# Minibinder mutations against a DUF5615 domain-containing protein

The target is a DUF5615 domain-containing protein from Alphaproteobacteria.

Target sequence: MTARLLVDQCVSRTLVEPIFSPLADVLFVWDAARNAVDEDVLALACAEDRILMTEDFDFGRLIFGDRLPAPPGLIHLVLEGMSRREREERLFAHAVGLLARAQDRFVVISKDAIRARRLR

Starting binder: QEEEEEELKFTPEEIKLLKQMIERAFKYGLKNGKGALIIYLAEKLLKKNKSKSLRKKYDKAKKEYKEEKKKQ

Predicted structure:
């Protein structure tokens, strides 16, 4: 089964498209719901049955704090302090693992760690 | 304190998926002008993971990519 992703508008398309489009069915918020607010992006991920990829930490609050319905998975990219090449290298190295681990999980990848917790 | 990323280890199933990823990435790179990026990223990955079968798949895919690029 091919993984299905929704990539939030805050995430650089040119960064993630070369890495993840070979692995997954990728929908970009830029194309499907340009300028949608976070609640609508979350709703779209749920409606499309897609793992949400984002750099915006507010999705944790929406799911765990505000108890909005969780998507099939969530990948939170914490890329602050990394050069473009460092981001490319790290995401390429971990892309397969991220897609596998994000099934029903909230996964955070940063420069030095990958952490996961259950969504439900 | 950040020593955990020195070697990438993959399960056999992950190796299978990585082989598919590499093949598809070269097709994407050929279509979109990103082949040099794919070569760079795959070489960096293969320095951290010494799977002979993954290296063999990559070498074959790179050769095919270069042959197809010459036709353009």
């Amino acid at each position: 089964m091919t993984a299905r992703l929704l990539v939030d508008q805050c995430v650089s398309r040119t960064l993630v498209e070369p890495i993840f489009s070979p692995l997954a069915d990728v929908l970009f918020v830029w194309d499907a719901a340009r300028n949608a607010v976070d609640e609508d992006v979350l709703a779209l991920a749920c409606a499309e049955d897609r793992i949400l990829m984002t750099e915006d930490f507010d999705f944790g609050r929406l799911i765990f704090g505000d108890r909005l319905p969780a998507p099939p998975g969530l990948i939170h990219l914490v890329l602050e302090g990394m050069s473009r090449r460092e981001r490319e290298e790290r995401l390429f190295a971990h892309a397969v693992g991220l897609l596998a681990r994000a099934q029903d999980r909230f996964v955070v990848i940063s420069k030095d760690a990958i952490r996961a917790r259950r969504l439900r | 304190q950040e020593e955990e990323e020195e070697e990438l280890k993959f399960t056999p199933e992950e190796i299978k998926l990585l082989k598919q990823m590499i093949e598809r990435a070269f097709k994407y790179g050929l279509k979109n002008g990103k082949g040099a990026l794919i070569i760079y990223l795959a070489e960096k990955l293969l320095k951290k993971n010494k799977s002979k079968s993954l290296r063999k798949k990559y070498d074959k895919a790179k050769k095919e990519y270069k042959e197809e690029k010459k036709k353009q």

Every structure here is predicted, and every binding outcome is computed from those structures rather than measured.

## Trial 1: E5D

Let's talk about E5D, which leaves predicted binding about the same. Binder position 5 lies in the N-terminal loop, where neither glutamate nor the shorter aspartate keeps a steady contact with the target. The starting binder remains the parent sequence.

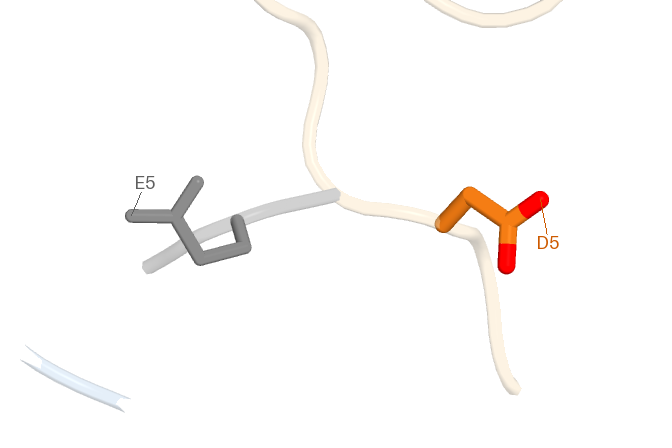
E5D with the old binder laid onto the new pose, the old side chain gray and the new one orange; target residues, blue in these close-ups, are too distant to appear. Only one of the repeated predictions is pictured each time, with dashes for its possible hydrogen bonds; some don't hold up in repeat predictions, and the text doesn't count them.

## Trial 2: F10I

With F10I, the modelled complex seems more loosely bound. Binder Phe10, in the loop before helix 1, only grazes target Ala93, and isoleucine has no steady contact at all. Binder Ala42 also loses its packing on target Phe92, so the cost may arise partly beyond the loop. Phe10 stays.

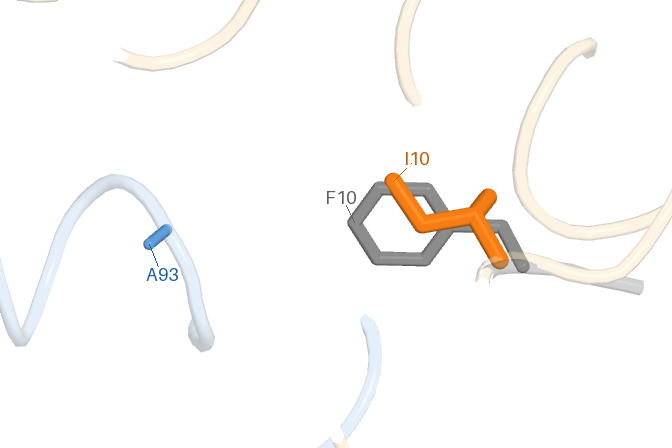
F10I beside target Ala93.

## Trial 3: L37V

The binder bearing L37V is predicted to fall far short of the parent sequence. In binder helix 2, Leu37 packs against target Pro18, whereas valine merely brushes target Glu88. The shorter side chain probably cannot reach the nonpolar proline ring, and Leu37 is kept.

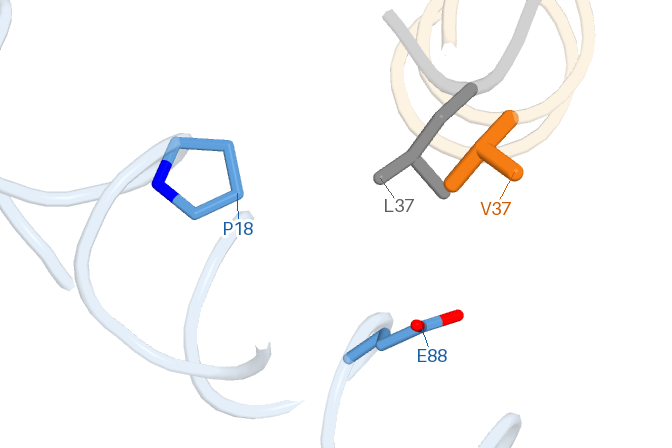
L37V with target Pro18 and Glu88.

## Trial 4: L41M

Next comes L41M, which badly hurts predicted binding. Leu41, in binder helix 2, rests against target Glu88, Glu89 and Phe92. Methionine keeps Phe92 but trades the glutamates for target Ile19, and the pose shifts.

Along helix 1, binder Glu14 and Leu17 leave target Val96, while binder Met21 moves from Phe92 to Val96. Binder Arg24 gains a hydrogen bond to the backbone of target Ala24, and binder Tyr28 reaches target Ser21, but these gains do not compensate. Leucine's shape may help set how the whole binder sits. The mutation is dropped.

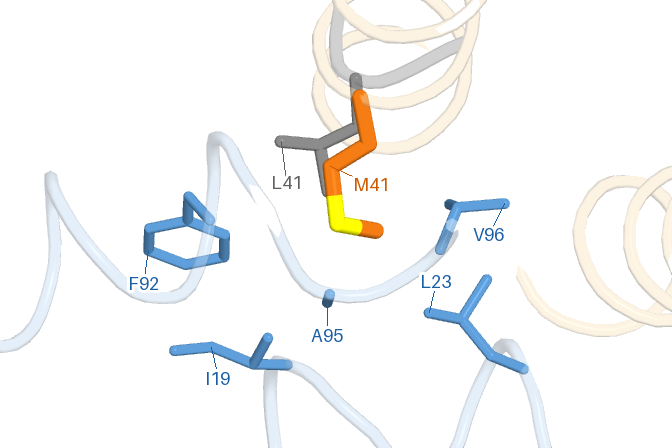
L41M with target Ile19, Leu23, Phe92, Ala95 and Val96, the old binder laid onto the new pose.

## Trial 5: R24W

With R24W, the predicted complex seems much more loosely bound. Arginine and tryptophan both pack on target Pro22 from binder helix 1, so the contacts do not explain the drop. The lost charge or the rigid bulk could be responsible. Arg24 stays.

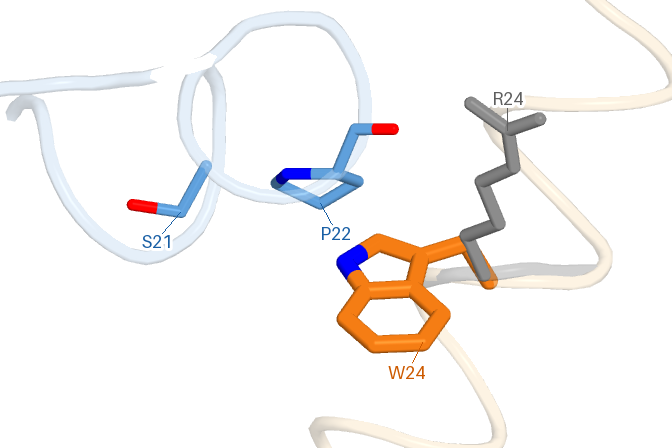
R24W near target Ser21 and Pro22.

## Trial 6: L37Y

The binder bearing L37Y greatly underperforms the parent sequence in the prediction. Tyrosine packs on and hydrogen-bonds to target Glu88 but gives up leucine's contact with Pro18. Binder Tyr28 also loses target Glu17, and binder Ala42 loses target Phe92. Both the smaller valine and the larger tyrosine abandon Pro18, which suggests that this nonpolar fit matters more than an added hydrogen bond. Leu37 is retained.

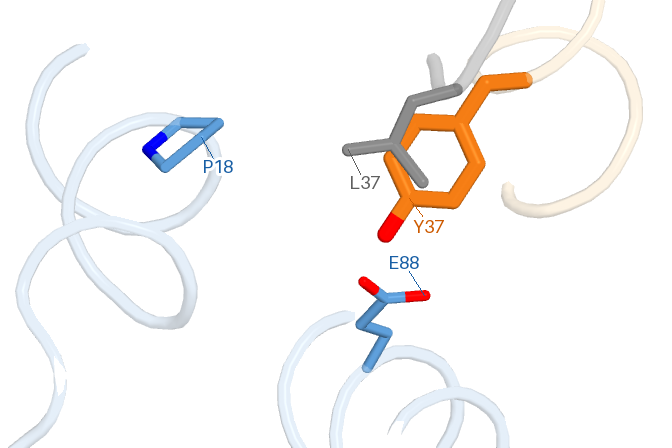
L37Y with target Pro18 and Glu88.

## Trial 7: K44Y

Consider K44Y, which hurts predicted binding. Lys44, in binder helix 2, packs on target Glu89. Tyrosine does too, although binder Ala42 comes away from target Phe92. No salt bridge is seen for the lysine, but its positive charge may still suit the neighboring acid. The parent sequence is unchanged.

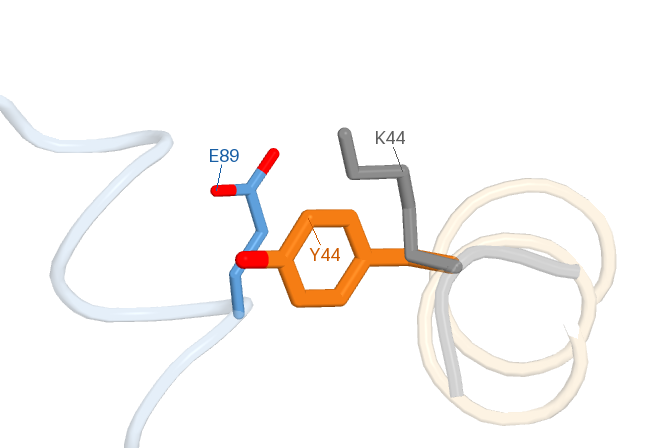
K44Y beside target Glu89.

## Trial 8: L41I

With L41I, the computed complex seems far more loosely bound. Leucine's packing on target Glu88, Glu89 and Phe92 gives way to a model in which the binder cannot be placed reliably. Isoleucine has the same volume but branches closer to the backbone. Taken with L41M, this suggests that the site needs leucine's particular shape as well as its hydrophobicity. Leu41 stays.

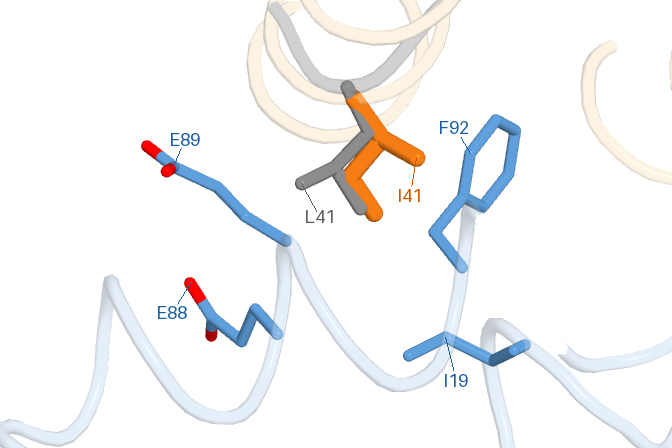
L41I laid onto the parent sequence's pose, with target Ile19, Glu88, Glu89 and Phe92.

## Trial 9: A25Y

The binder bearing A25Y is predicted to outperform the parent sequence. Ala25, in binder helix 1, touches only target Pro22. Tyrosine keeps that contact, extends to target Ile19, Leu23 and Phe92, and hydrogen-bonds to the Ile19 backbone. Its ring appears to fill a hydrophobic space that alanine leaves open, with a polar partner available for its hydroxyl.

Binder Tyr28 exchanges target Glu17 for Pro22, while binder Glu14 loses target Val96 and binder Met21 loses Phe92. The new packing seems to outweigh these losses, and A25Y enters the parent sequence.

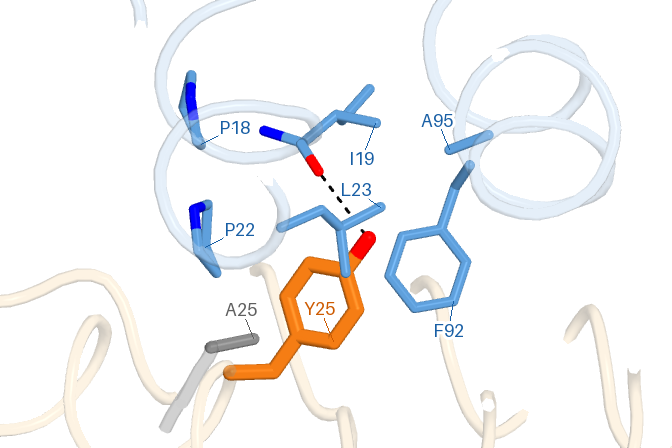
A25Y among target Pro18, Ile19, Pro22, Leu23, Phe92 and Ala95.

## Trial 10: Y28W

Let's talk about Y28W, which makes little difference to predicted binding. Tyr28, in binder helix 1, lies against target Pro18 and Pro22. Tryptophan keeps both and adds target Glu17 and Ser21. Either aromatic face seems able to cover the prolines, and the wider reach brings no clear benefit. Tyr28 is kept.

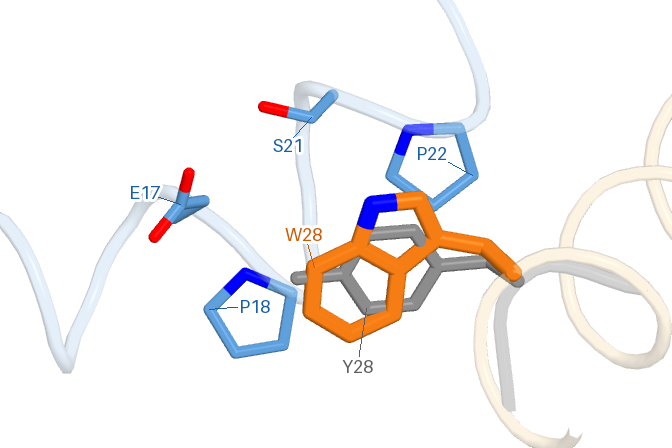
Y28W with target Glu17, Pro18, Ser21 and Pro22.

## Trial 11: E5D

With E5D, now on the A25Y background, the modelled complex seems just as tightly bound. Again, neither acidic side chain in this binder loop engages the target steadily, and Glu5 stays.

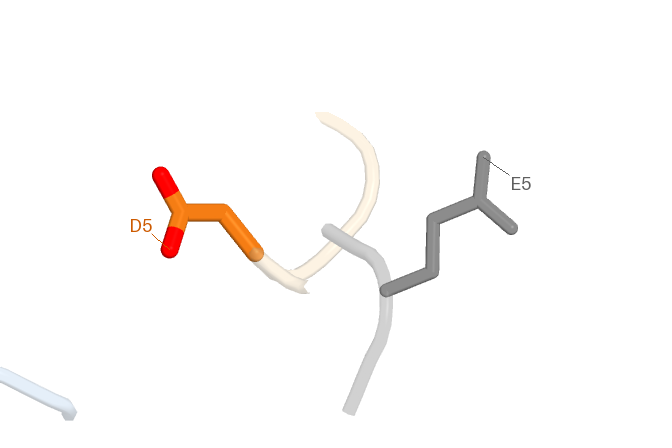
E5D, with no target residue near enough to draw.

## Trial 12: Y28R

The binder bearing Y28R falls well below the parent sequence in predicted binding. Tyrosine covers target Pro18 and Pro22, but arginine yields no trustworthy pose from which to read contacts. Since tryptophan is tolerated, the likely requirement is an aromatic surface that a flexible, charged chain cannot supply. The mutation is dropped.

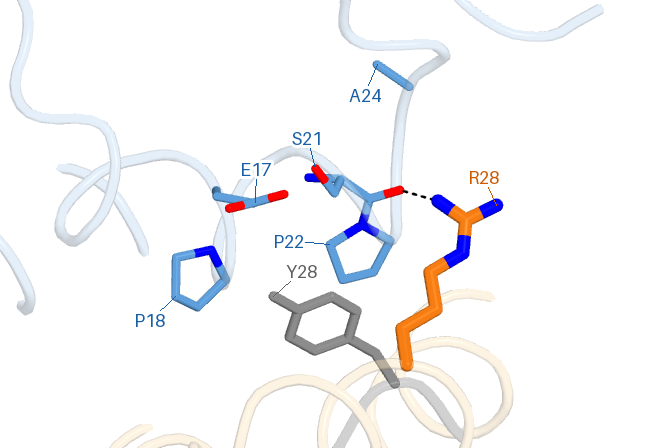
Y28R with target Glu17, Pro18, Ser21, Pro22 and Ala24.

## Trial 13: L17F

Consider L17F, which leaves predicted binding essentially unchanged. From binder helix 1, leucine and phenylalanine each pack on target Val96. The site apparently accepts either hydrophobic shape, but the ring finds no new partner. Leu17 stays.

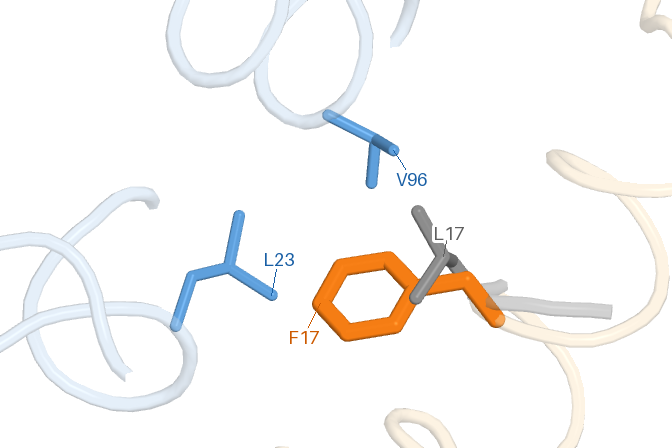
L17F near target Leu23 and Val96.

## Trial 14: K44L

With K44L, the predicted complex seems much more loosely bound. Leucine still packs on target Glu89, so the contacts alone do not account for the loss. Both leucine and tyrosine remove a positive charge beside that glutamate, making electrostatics a plausible shared cause. Lys44 is retained.

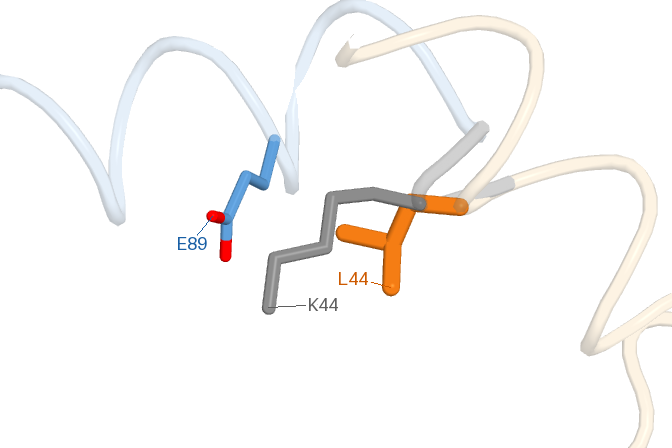
K44L beside target Glu89.

## Trial 15: A42L

The binder bearing A42L is predicted to do far worse than the parent sequence. Ala42, in binder helix 2, packs on target Phe92, and with leucine there the prediction finds no dependable binding pose. There is probably room for little more than a methyl group, either against Phe92 or within the binder itself. Ala42 stays.

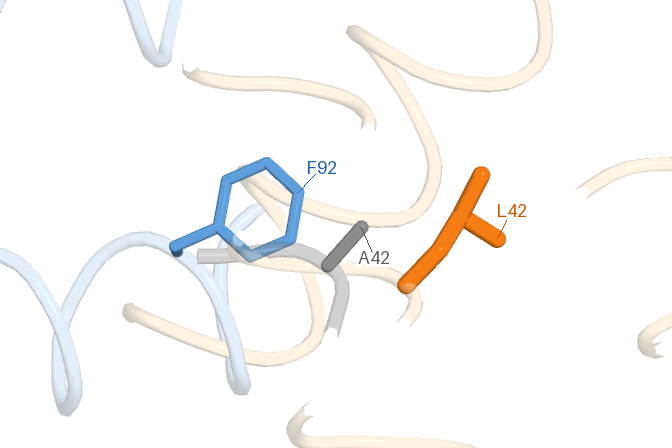
A42L laid onto the parent sequence's pose, beside target Phe92.

## Trial 16: F10V

Let's talk about F10V, which helps predicted binding. Where the binder loop's Phe10 only grazes target Ala93, valine packs against it, and the pose shifts. Binder Leu8 moves from Ala93 to target Asp112, binder Glu14 gains packing and a hydrogen bond with target His94, and binder Leu18 leaves target Val96.

The compact valine may let the loop settle closer. Yet the similar isoleucine fares worse than phenylalanine in trial 2, before A25Y is present, so the benefit may depend on exact size, on Tyr25, or on both. F10V is carried forward.

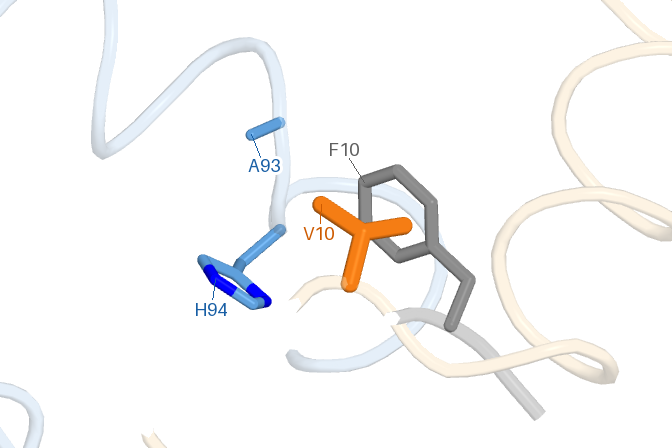
F10V with target Ala93 and His94, the old binder laid onto the new pose.

## The resulting design

The best design carries F10V/A25Y. It is predicted to bind far better than the starting binder, and its interface is modelled with confidence.

Final sequence: QEEEEEELKVTPEEIKLLKQMIERYFKYGLKNGKGALIIYLAEKLLKKNKSKSLRKKYDKAKKEYKEEKKKQ

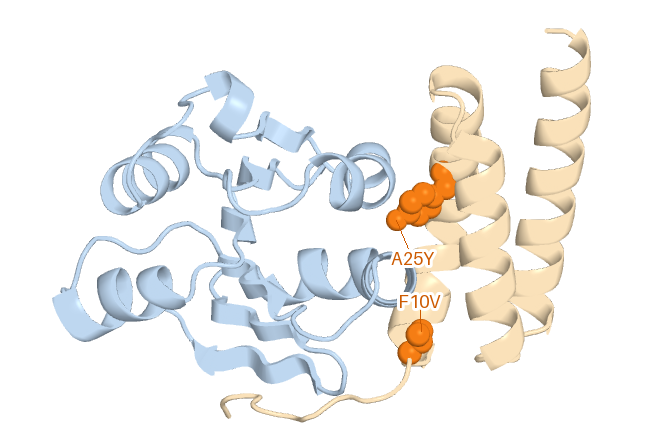
The whole final complex, with the target pale blue, the binder pale orange and the mutated side chains as orange spheres.

## What the predictions favor

The target offers a largely nonpolar surface formed by Pro18, Ile19, Pro22, Leu23, Phe92, Ala93 and Val96. On binder helix 1, the predictions favor tyrosine at position 25, reaching Phe92 and hydrogen-bonding to the Ile19 backbone. They also favor an aromatic ring at 28 over the prolines, and arginine rather than tryptophan at 24. Position 17 accepts leucine or phenylalanine against Val96.

Binder helix 2 tolerates none of the substitutions tried. The predictions favor leucine at 37 against target Pro18, leucine at 41 and alanine at 42 against Phe92, and lysine at 44 beside Glu89. Binder Leu18, Met21, Tyr40 and Leu45 also line the interface but are untested.

In the binder's N-terminal loop, valine is favored at 10 when Tyr25 is present, and either acid serves at 5. Binder Glu7 forms a salt bridge with target Arg101 in the final model, though its contribution is untested.

The predictions argue against reshaping binder Leu37 or Leu41, enlarging Ala42, removing the charge at 44, or replacing the ring at 28 with arginine. The clearest opening they reveal is at position 25, where a small side chain leaves neighboring hydrophobic target surface within reach of a larger one.